# Side-chain replacements in a minibinder for a Bacteroidota general stress protein

The target is a general stress protein FMN-binding split barrel domain-containing protein from Bacteroidota.

Target sequence: MGQAQSPHKDLNGQEAIETIKKLTEKAGVCFFVTNIGKNAHSIPMSLQEVDEEGTLWFISSSESTHNENLAKDNTAQLYFLNNSSYEYVFIQGKAEVSKDRALIEKYYSHFADAWFDGKDDPRITVIGVKPDDGYYYETKDNKVFAMAKMVFAAVTGAKTEDGGVEGGLNV

Starting binder sequence: DEYEEEMRRELLRMLEGADPNKSPEEVAADIIREIIRRGYSYLTALRIFLERMDHPNPWRRLIVQIVIAVLMMLINQ

Computed backbone of the complex, before any changes:
């Protein structure tokens, strides 16, 4: 039985923070969207932590497009899409880009060595996103997904290609 | 944002003005085809429909659920 959860527009209190933390850390990666609008820039980014105040923390580079965008407009939109569990979280908030040594030391990991010359790399930034607004959605409704699969096939032509009807008839 | 507000207006017009003689699947397909035809961002469209997942009308609520699921499939293909 899968029911859509009501969106939560105002993040209030510790309970909302705990729910966001659970769902976003379970997903681990989000689409991080900057320069909000027609030409928005979207890039996958790994969540490091949701802290006790609800701030979402990321490691990034001062040379990145999204760091440049955040300097002009600090609004960020985060889409955590866990297709394995059908859990989806949208968060909009204000991002703060920092080179604070304590934050870099806290969030820098061996994984980051693939991108940086160790924790002292001058390009390293830490981004904290303070949520303003958000929604989350959970569903396990098999009827909805069965209907959605039929719609997906109809709009993409996948059933026609898989069944060979169009291709076989026209070849 | 003018782009997002135009998209919101058009997509919600299709949802609220949907032909009641169509099935939820048919209406969802119409909406998805318009998203594709217009080149709308799937992530932005997804957010617009997430805002409506508690629609008070059960028929429209089902349409919204189907659209959300299809957008997720499009994003991940």

All structures and binding effects here are computed predictions, not experimental measurements.

## Round 1: E51Q + M73E

Binder E51 (helix 3) rests against target Y135, and M73 (helix 4) lies along target F145, A148, K149 and F152. When E51Q + M73E is introduced, the predicted complex is tighter, and this variant becomes the current lead. Q51 retains target Y135, while E73 keeps only target F152. Both sites apparently tolerate polar side chains, but the contacts do not explain the gain.

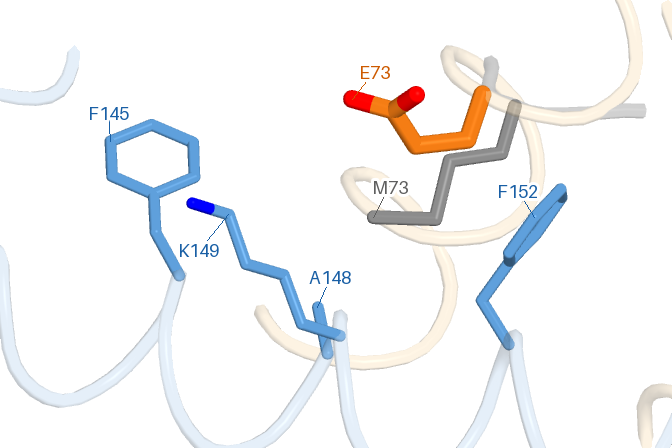
M73E beside target F145, A148, K149 and F152, with the old side chain gray, the new one orange and target residues blue. Dashes in these pictures mark polar contacts in a single prediction; the text follows the consensus of the predictions, so the two can differ.

## Round 2: L43F + A69V

Binder L43 (helix 3) contacts target strand residues F31 and Y79, and A69 (helix 4) grazes target A148. L43F + A69V appears inconsequential for predicted binding and is not kept. F43 adds target V33 and S42, and V69 meets target F145 and A148. Both sites seem to accept extra bulk without evident benefit.

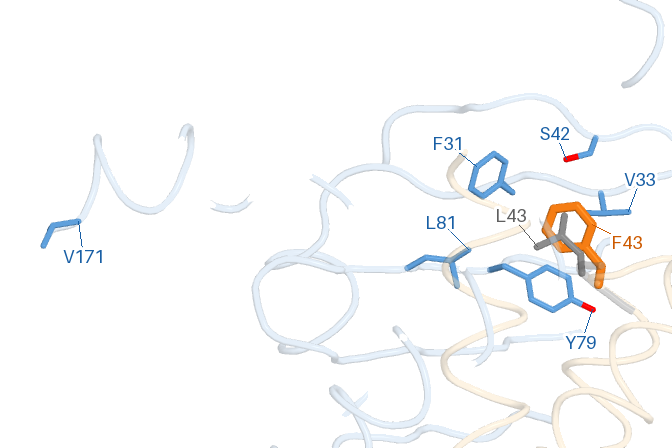
L43F with target F31, V33, S42 and Y79.

## Round 3: R47L + I75L

Binder R47 (helix 3) lies against target Y79 and F90, and I75 (helix 4) against target F31 and L81. Within the binder, the R47L + I75L change sharply decreases predicted affinity and is dropped. L47 loses target F90, L75 loses target L81, and the binder shifts, breaking the L43 backbone hydrogen bond to target Y79. Leucine may fit one or both sites poorly.

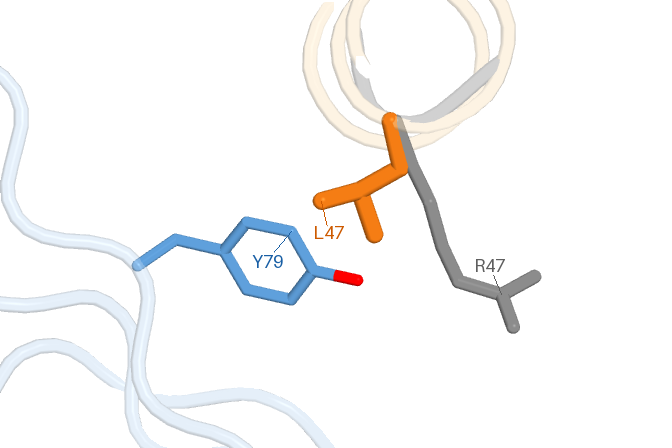
R47L near target Y79, with the old binder superposed on the new pose.

## Round 4: E25I + T44H + L50M

Binder E25 (helix 2) contacts target M147 and V151. In helix 3, T44 brushes target Y79 and L50 contacts target Y135 and Y137. In the modelled complex, this variant reduces affinity, so the current lead stands. I25 adds target L169 and V171, H44 remains peripheral, and M50 moves to target Y88 and F90. The added nonpolar contact evidently does not ensure a gain.

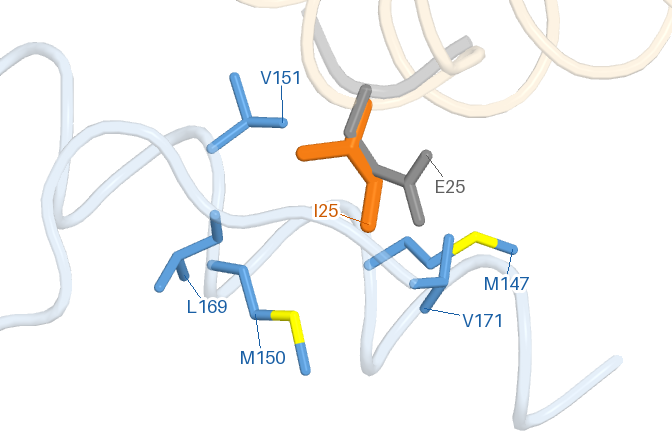
E25I with target M147, V151, L169 and V171.

## Round 5: A29I + I68Y

Binder A29 (helix 2) skims target V151 and V155, and I68 (helix 4) contacts target Y137. For the binder carrying A29I + I68Y, predicted association is disfavored relative to the current lead, which stays. I29 meets target V151 and A154, Y68 turns to target Y88, and the pose moves. The larger side chains may push the binder out of position.

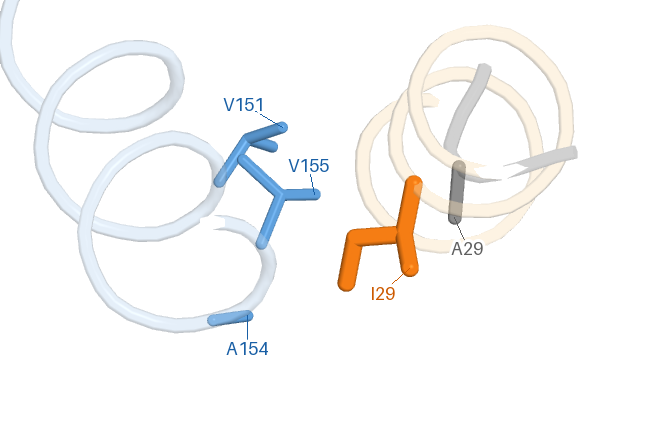
A29I beside target V151, A154 and V155.

## Round 6: A29V + M72A

Binder A29 lightly touches target V151 and V155, while M72 (helix 4) sits against target L81 and Y88. When A29V + M72A is introduced, the predicted complex is much tighter, making this the current lead. V29 engages both target valines. A72 retains target Y88 and forms a backbone hydrogen bond to target N83, while binder N76 bonds to the target L81 backbone. Valine may fill a shallow space while alanine lets helix 4 settle closer, though neither replacement is isolated.

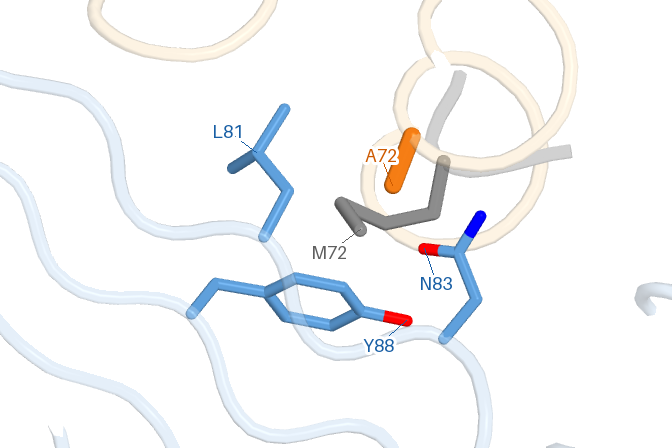
M72A with target L81, N83 and Y88.

## Round 7: I32L + L50T + Q51W

Binder I32 (helix 2) contacts target V155, L50 grazes the target's aromatic strand residues, and Q51 hydrogen-bonds to target Y135. The combination appears strongly detrimental to predicted binding and is discarded. L32 retains target V155, T50 contacts target Y135, and W51 lies against target H8 and Y135 without the hydrogen bond. Losing that bond to a bulky ring may contribute.

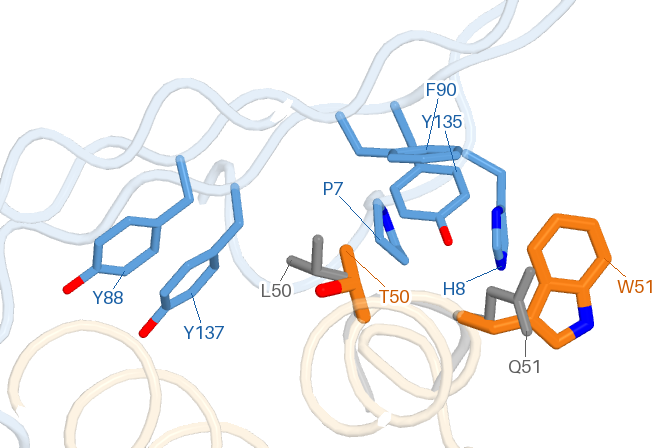
Q51W and L50T near target H8, Y135 and Y137.

## Round 8: S41N + L50I + A69V

Binder loop residue S41 has no persistent target contact, L50 has only glancing ones, and A69 now meets target Y86. These replacements leave predicted affinity about the same and are not retained. N41 remains unengaged, I50 contacts target Y135, and V69 adds target A148. Modest nonpolar changes seem tolerated at positions 50 and 69.

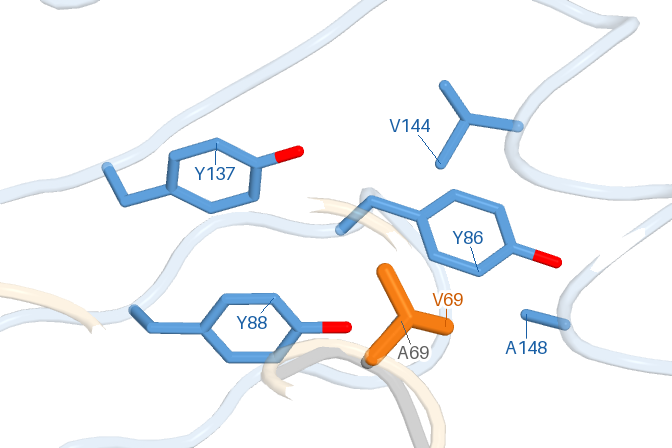
A69V with target Y86 and A148.

## Round 9: L43G + E73M

Binder L43 contacts target F31 and Y79, and E73 contacts target N83 and F152. In the modelled complex, L43G + E73M greatly reduces affinity and is set aside. G43 makes only a backbone hydrogen bond to target Y79. M73 trades target N83 for A148 and K149, and binder N76 also loses target N83. Removing the leucine side chain and disturbing these polar contacts could both matter.

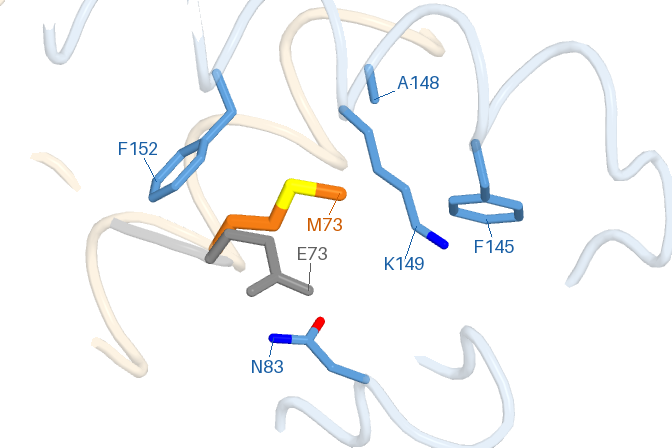
E73M among target N83, A148, K149 and F152.

## Round 10: R47Q + M53N

In the current lead, binder R47 hydrogen-bonds to target Y79 and contacts target F90, while loop residue M53 touches target Y137. For the binder carrying R47Q + M53N, predicted association is on par with the current lead, which is retained. Both new residues preserve these interactions, suggesting that position 47 needs reach and polarity more than charge.

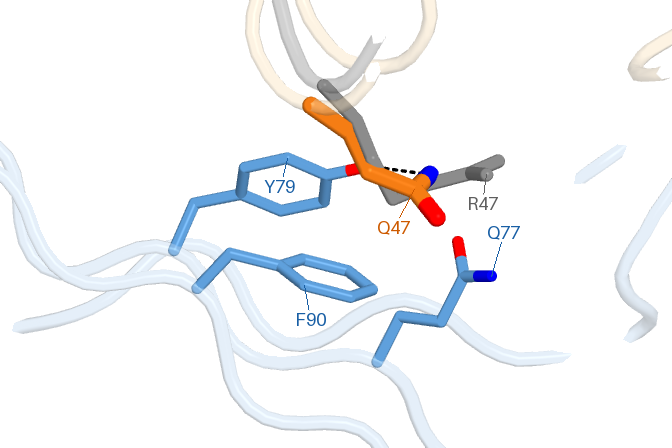
R47Q with target Y79 and F90.

## Round 11: E25R + G39M

Binder E25 lies against target M147 and V151, and loop residue G39 makes no lasting target contact. When E25R + G39M is introduced, the predicted complex is much weaker, and the variant is dropped. No reliable binding arrangement emerges, so contacts cannot explain the loss. Charge reversal or a less flexible loop might contribute.

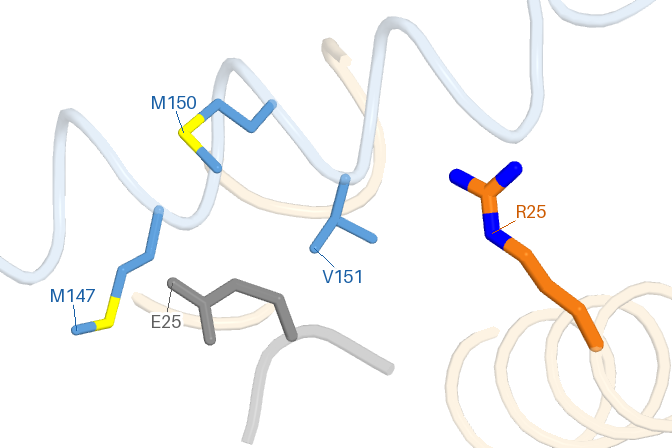
E25R near target M147, M150 and V151, with the variant superposed on the earlier pose.

## Round 12: R47V + I66V + I68V

Binder R47 engages target Y79 and F90. In helix 4, I66 contacts target M147 and V151, and I68 contacts target Y88. The combination appears strongly detrimental to predicted binding and is not kept. The valines retain these neighbors, but the position 47 hydrogen bond disappears. Looser packing and valine's low helix propensity may add to that cost.

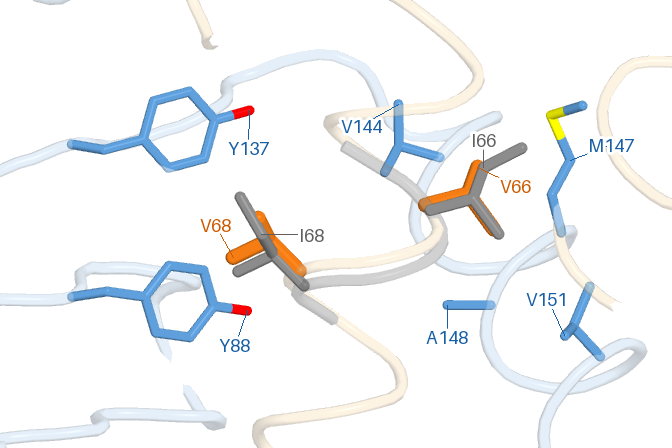
I66V and I68V with target Y88, M147 and V151.

## Round 13: L46M + A69G

Binder L46 (helix 3) contacts target L81, and A69 contacts target Y86. Within the binder, L46M + A69G decreases predicted affinity, so the current lead stays. M46 retains target L81, but G69 loses target Y86. Since alanine and valine are both tolerated there, glycine may remove useful packing or destabilize the helix.

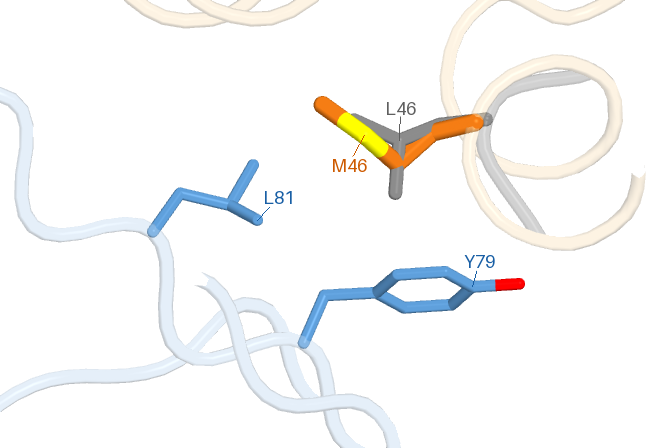
L46M beside target Y79 and L81.

## Round 14: D1L + L62Y

The binder's terminal D1 brushes target G37 and K38, and L62 (helix 4) contacts target M147. In the modelled complex, D1L + L62Y is roughly affinity-neutral and is not adopted. L1 has no stable contact, while Y62 adds target V144. Position 62 seems to have room for a larger residue.

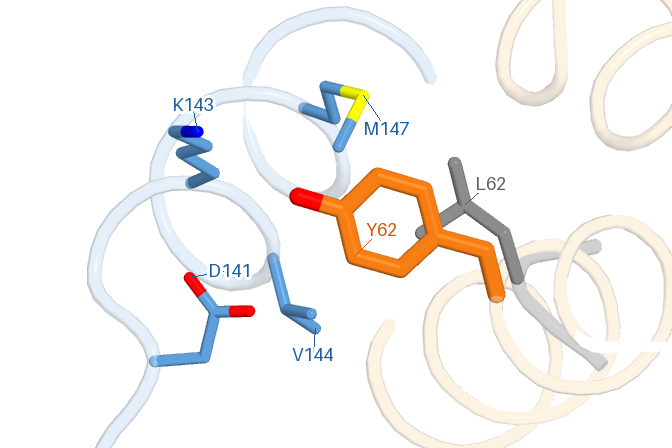
L62Y with target D141, K143, V144 and M147.

## Round 15: E25K + L43V + E73F

Binder E25 contacts target M147 and V151, L43 target F31 and Y79, and E73 target N83 and F152. For the binder carrying these replacements, predicted association is strongly disfavored, and the current lead stands. K25 adds target M150 and F73 adds target Y86, A148 and K149. However, V43 loses target F31 and binder N76 loses target N83. These losses, echoing round 9, may outweigh the added packing.

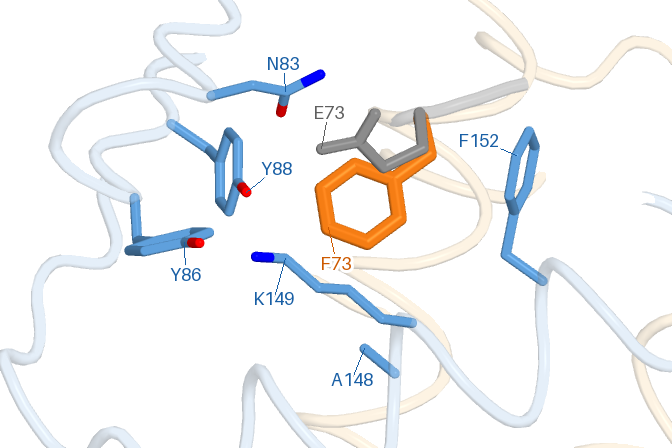
E73F among target N83, Y86, A148, K149 and F152.

## Round 16: L43T + R47H

Binder L43 contacts target F31 and Y79, and R47 hydrogen-bonds to target Y79. When L43T + R47H is introduced, the predicted complex is weaker, and the variant is discarded. T43 exchanges target F31 for V33, while H47 stays against target Y79 and F90 without the hydrogen bond. Both side chains may lack the necessary reach.

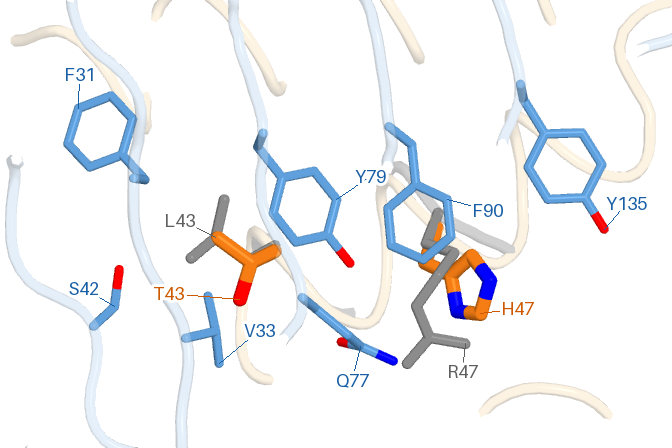
L43T and R47H with target F31, V33, Y79 and F90.

## Round 17: I36P + A72E + I75Y

Binder I36 (helix 2) has no consistent target contact, A72 adjoins target N83 and Y88, and I75 contacts target F31 and L81. The combination appears strongly detrimental to predicted binding and is dropped. The complex cannot be modelled with confidence, leaving the cause open. Proline may disrupt helix 2, or the larger residues may crowd the interface.

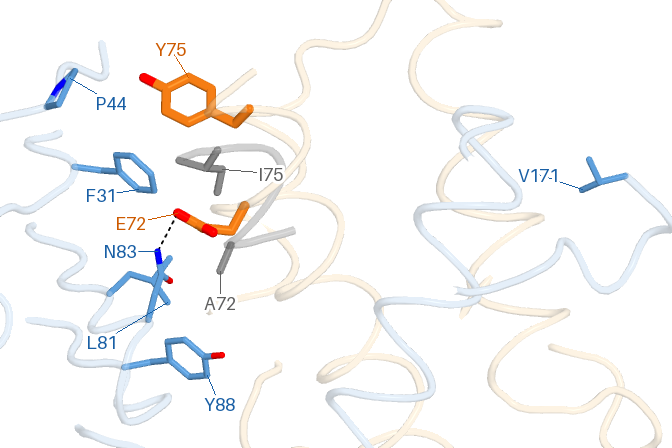
A72E and I75Y near target F31, L81, N83 and Y88.

## Round 18: D30E + L62R + I75Q

Binder D30 (helix 2) does not steadily touch the target, L62 contacts target M147, and I75 contacts target F31 and L81. Within the binder, this change increases predicted affinity, and the variant becomes the current lead. E30 remains unengaged and Q75 preserves both contacts. R62 lies along target V144 and M147 and forms a salt bridge with target D141. Because tyrosine made similar nonpolar contacts without a gain, the charge pairing is a plausible, though not isolated, contributor.

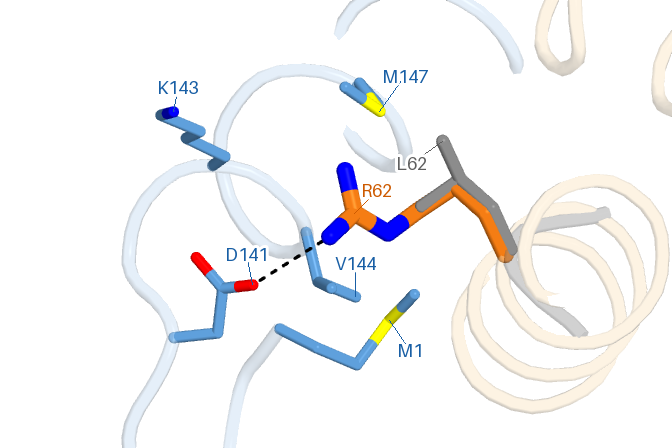
L62R with target D141, V144 and M147.

## Final design and target preferences

The best design combines A29V + D30E + E51Q + L62R + M72A + E73's parent replacement M73E + I75Q. It is predicted to bind much better than the starting binder, with a confidently modelled interface.

Final binder sequence: DEYEEEMRRELLRMLEGADPNKSPEEVAVEIIREIIRRGYSYLTALRIFLQRMDHPNPWRRRIVQIVIAVLAELQNQ

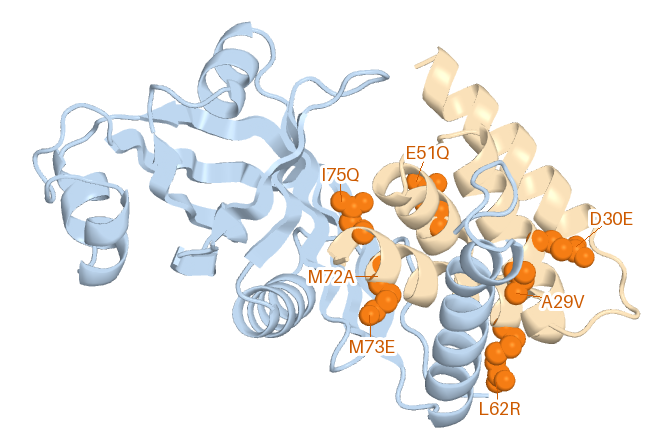
The final complex, with the target pale blue, the binder pale orange and side chains that differ from the start as orange spheres.

The predictions favor a binder that spans the target's hydrophobic V144–V155 helix and its aromatic strands, although each positional preference is inferred from combined replacements. Against the target helix, they favor aliphatic residues at binder positions 29, 32, 66, 70 and 74, with valine at 29. Arginine at binder position 62 offers both packing and a charge partner for target D141.

On the strands, the predictions favor leucine or phenylalanine at binder position 43 to reach target F31, arginine or glutamine at 47 to hydrogen-bond with target Y79, and glutamine at 51 for target Y135. Near target L81, N83 and Y86, they favor a binder helix 4 with alanine or valine at 69, alanine at 72, glutamate at 73 and glutamine at 75.

The predictions disfavor variants that shorten binder position 43, make 47 or 73 hydrophobic, enlarge 72, replace E25, or put glycine or proline into these helices. Extra nonpolar contact repeatedly brings no predicted gain, whereas the favored variants combine packing with polar interactions.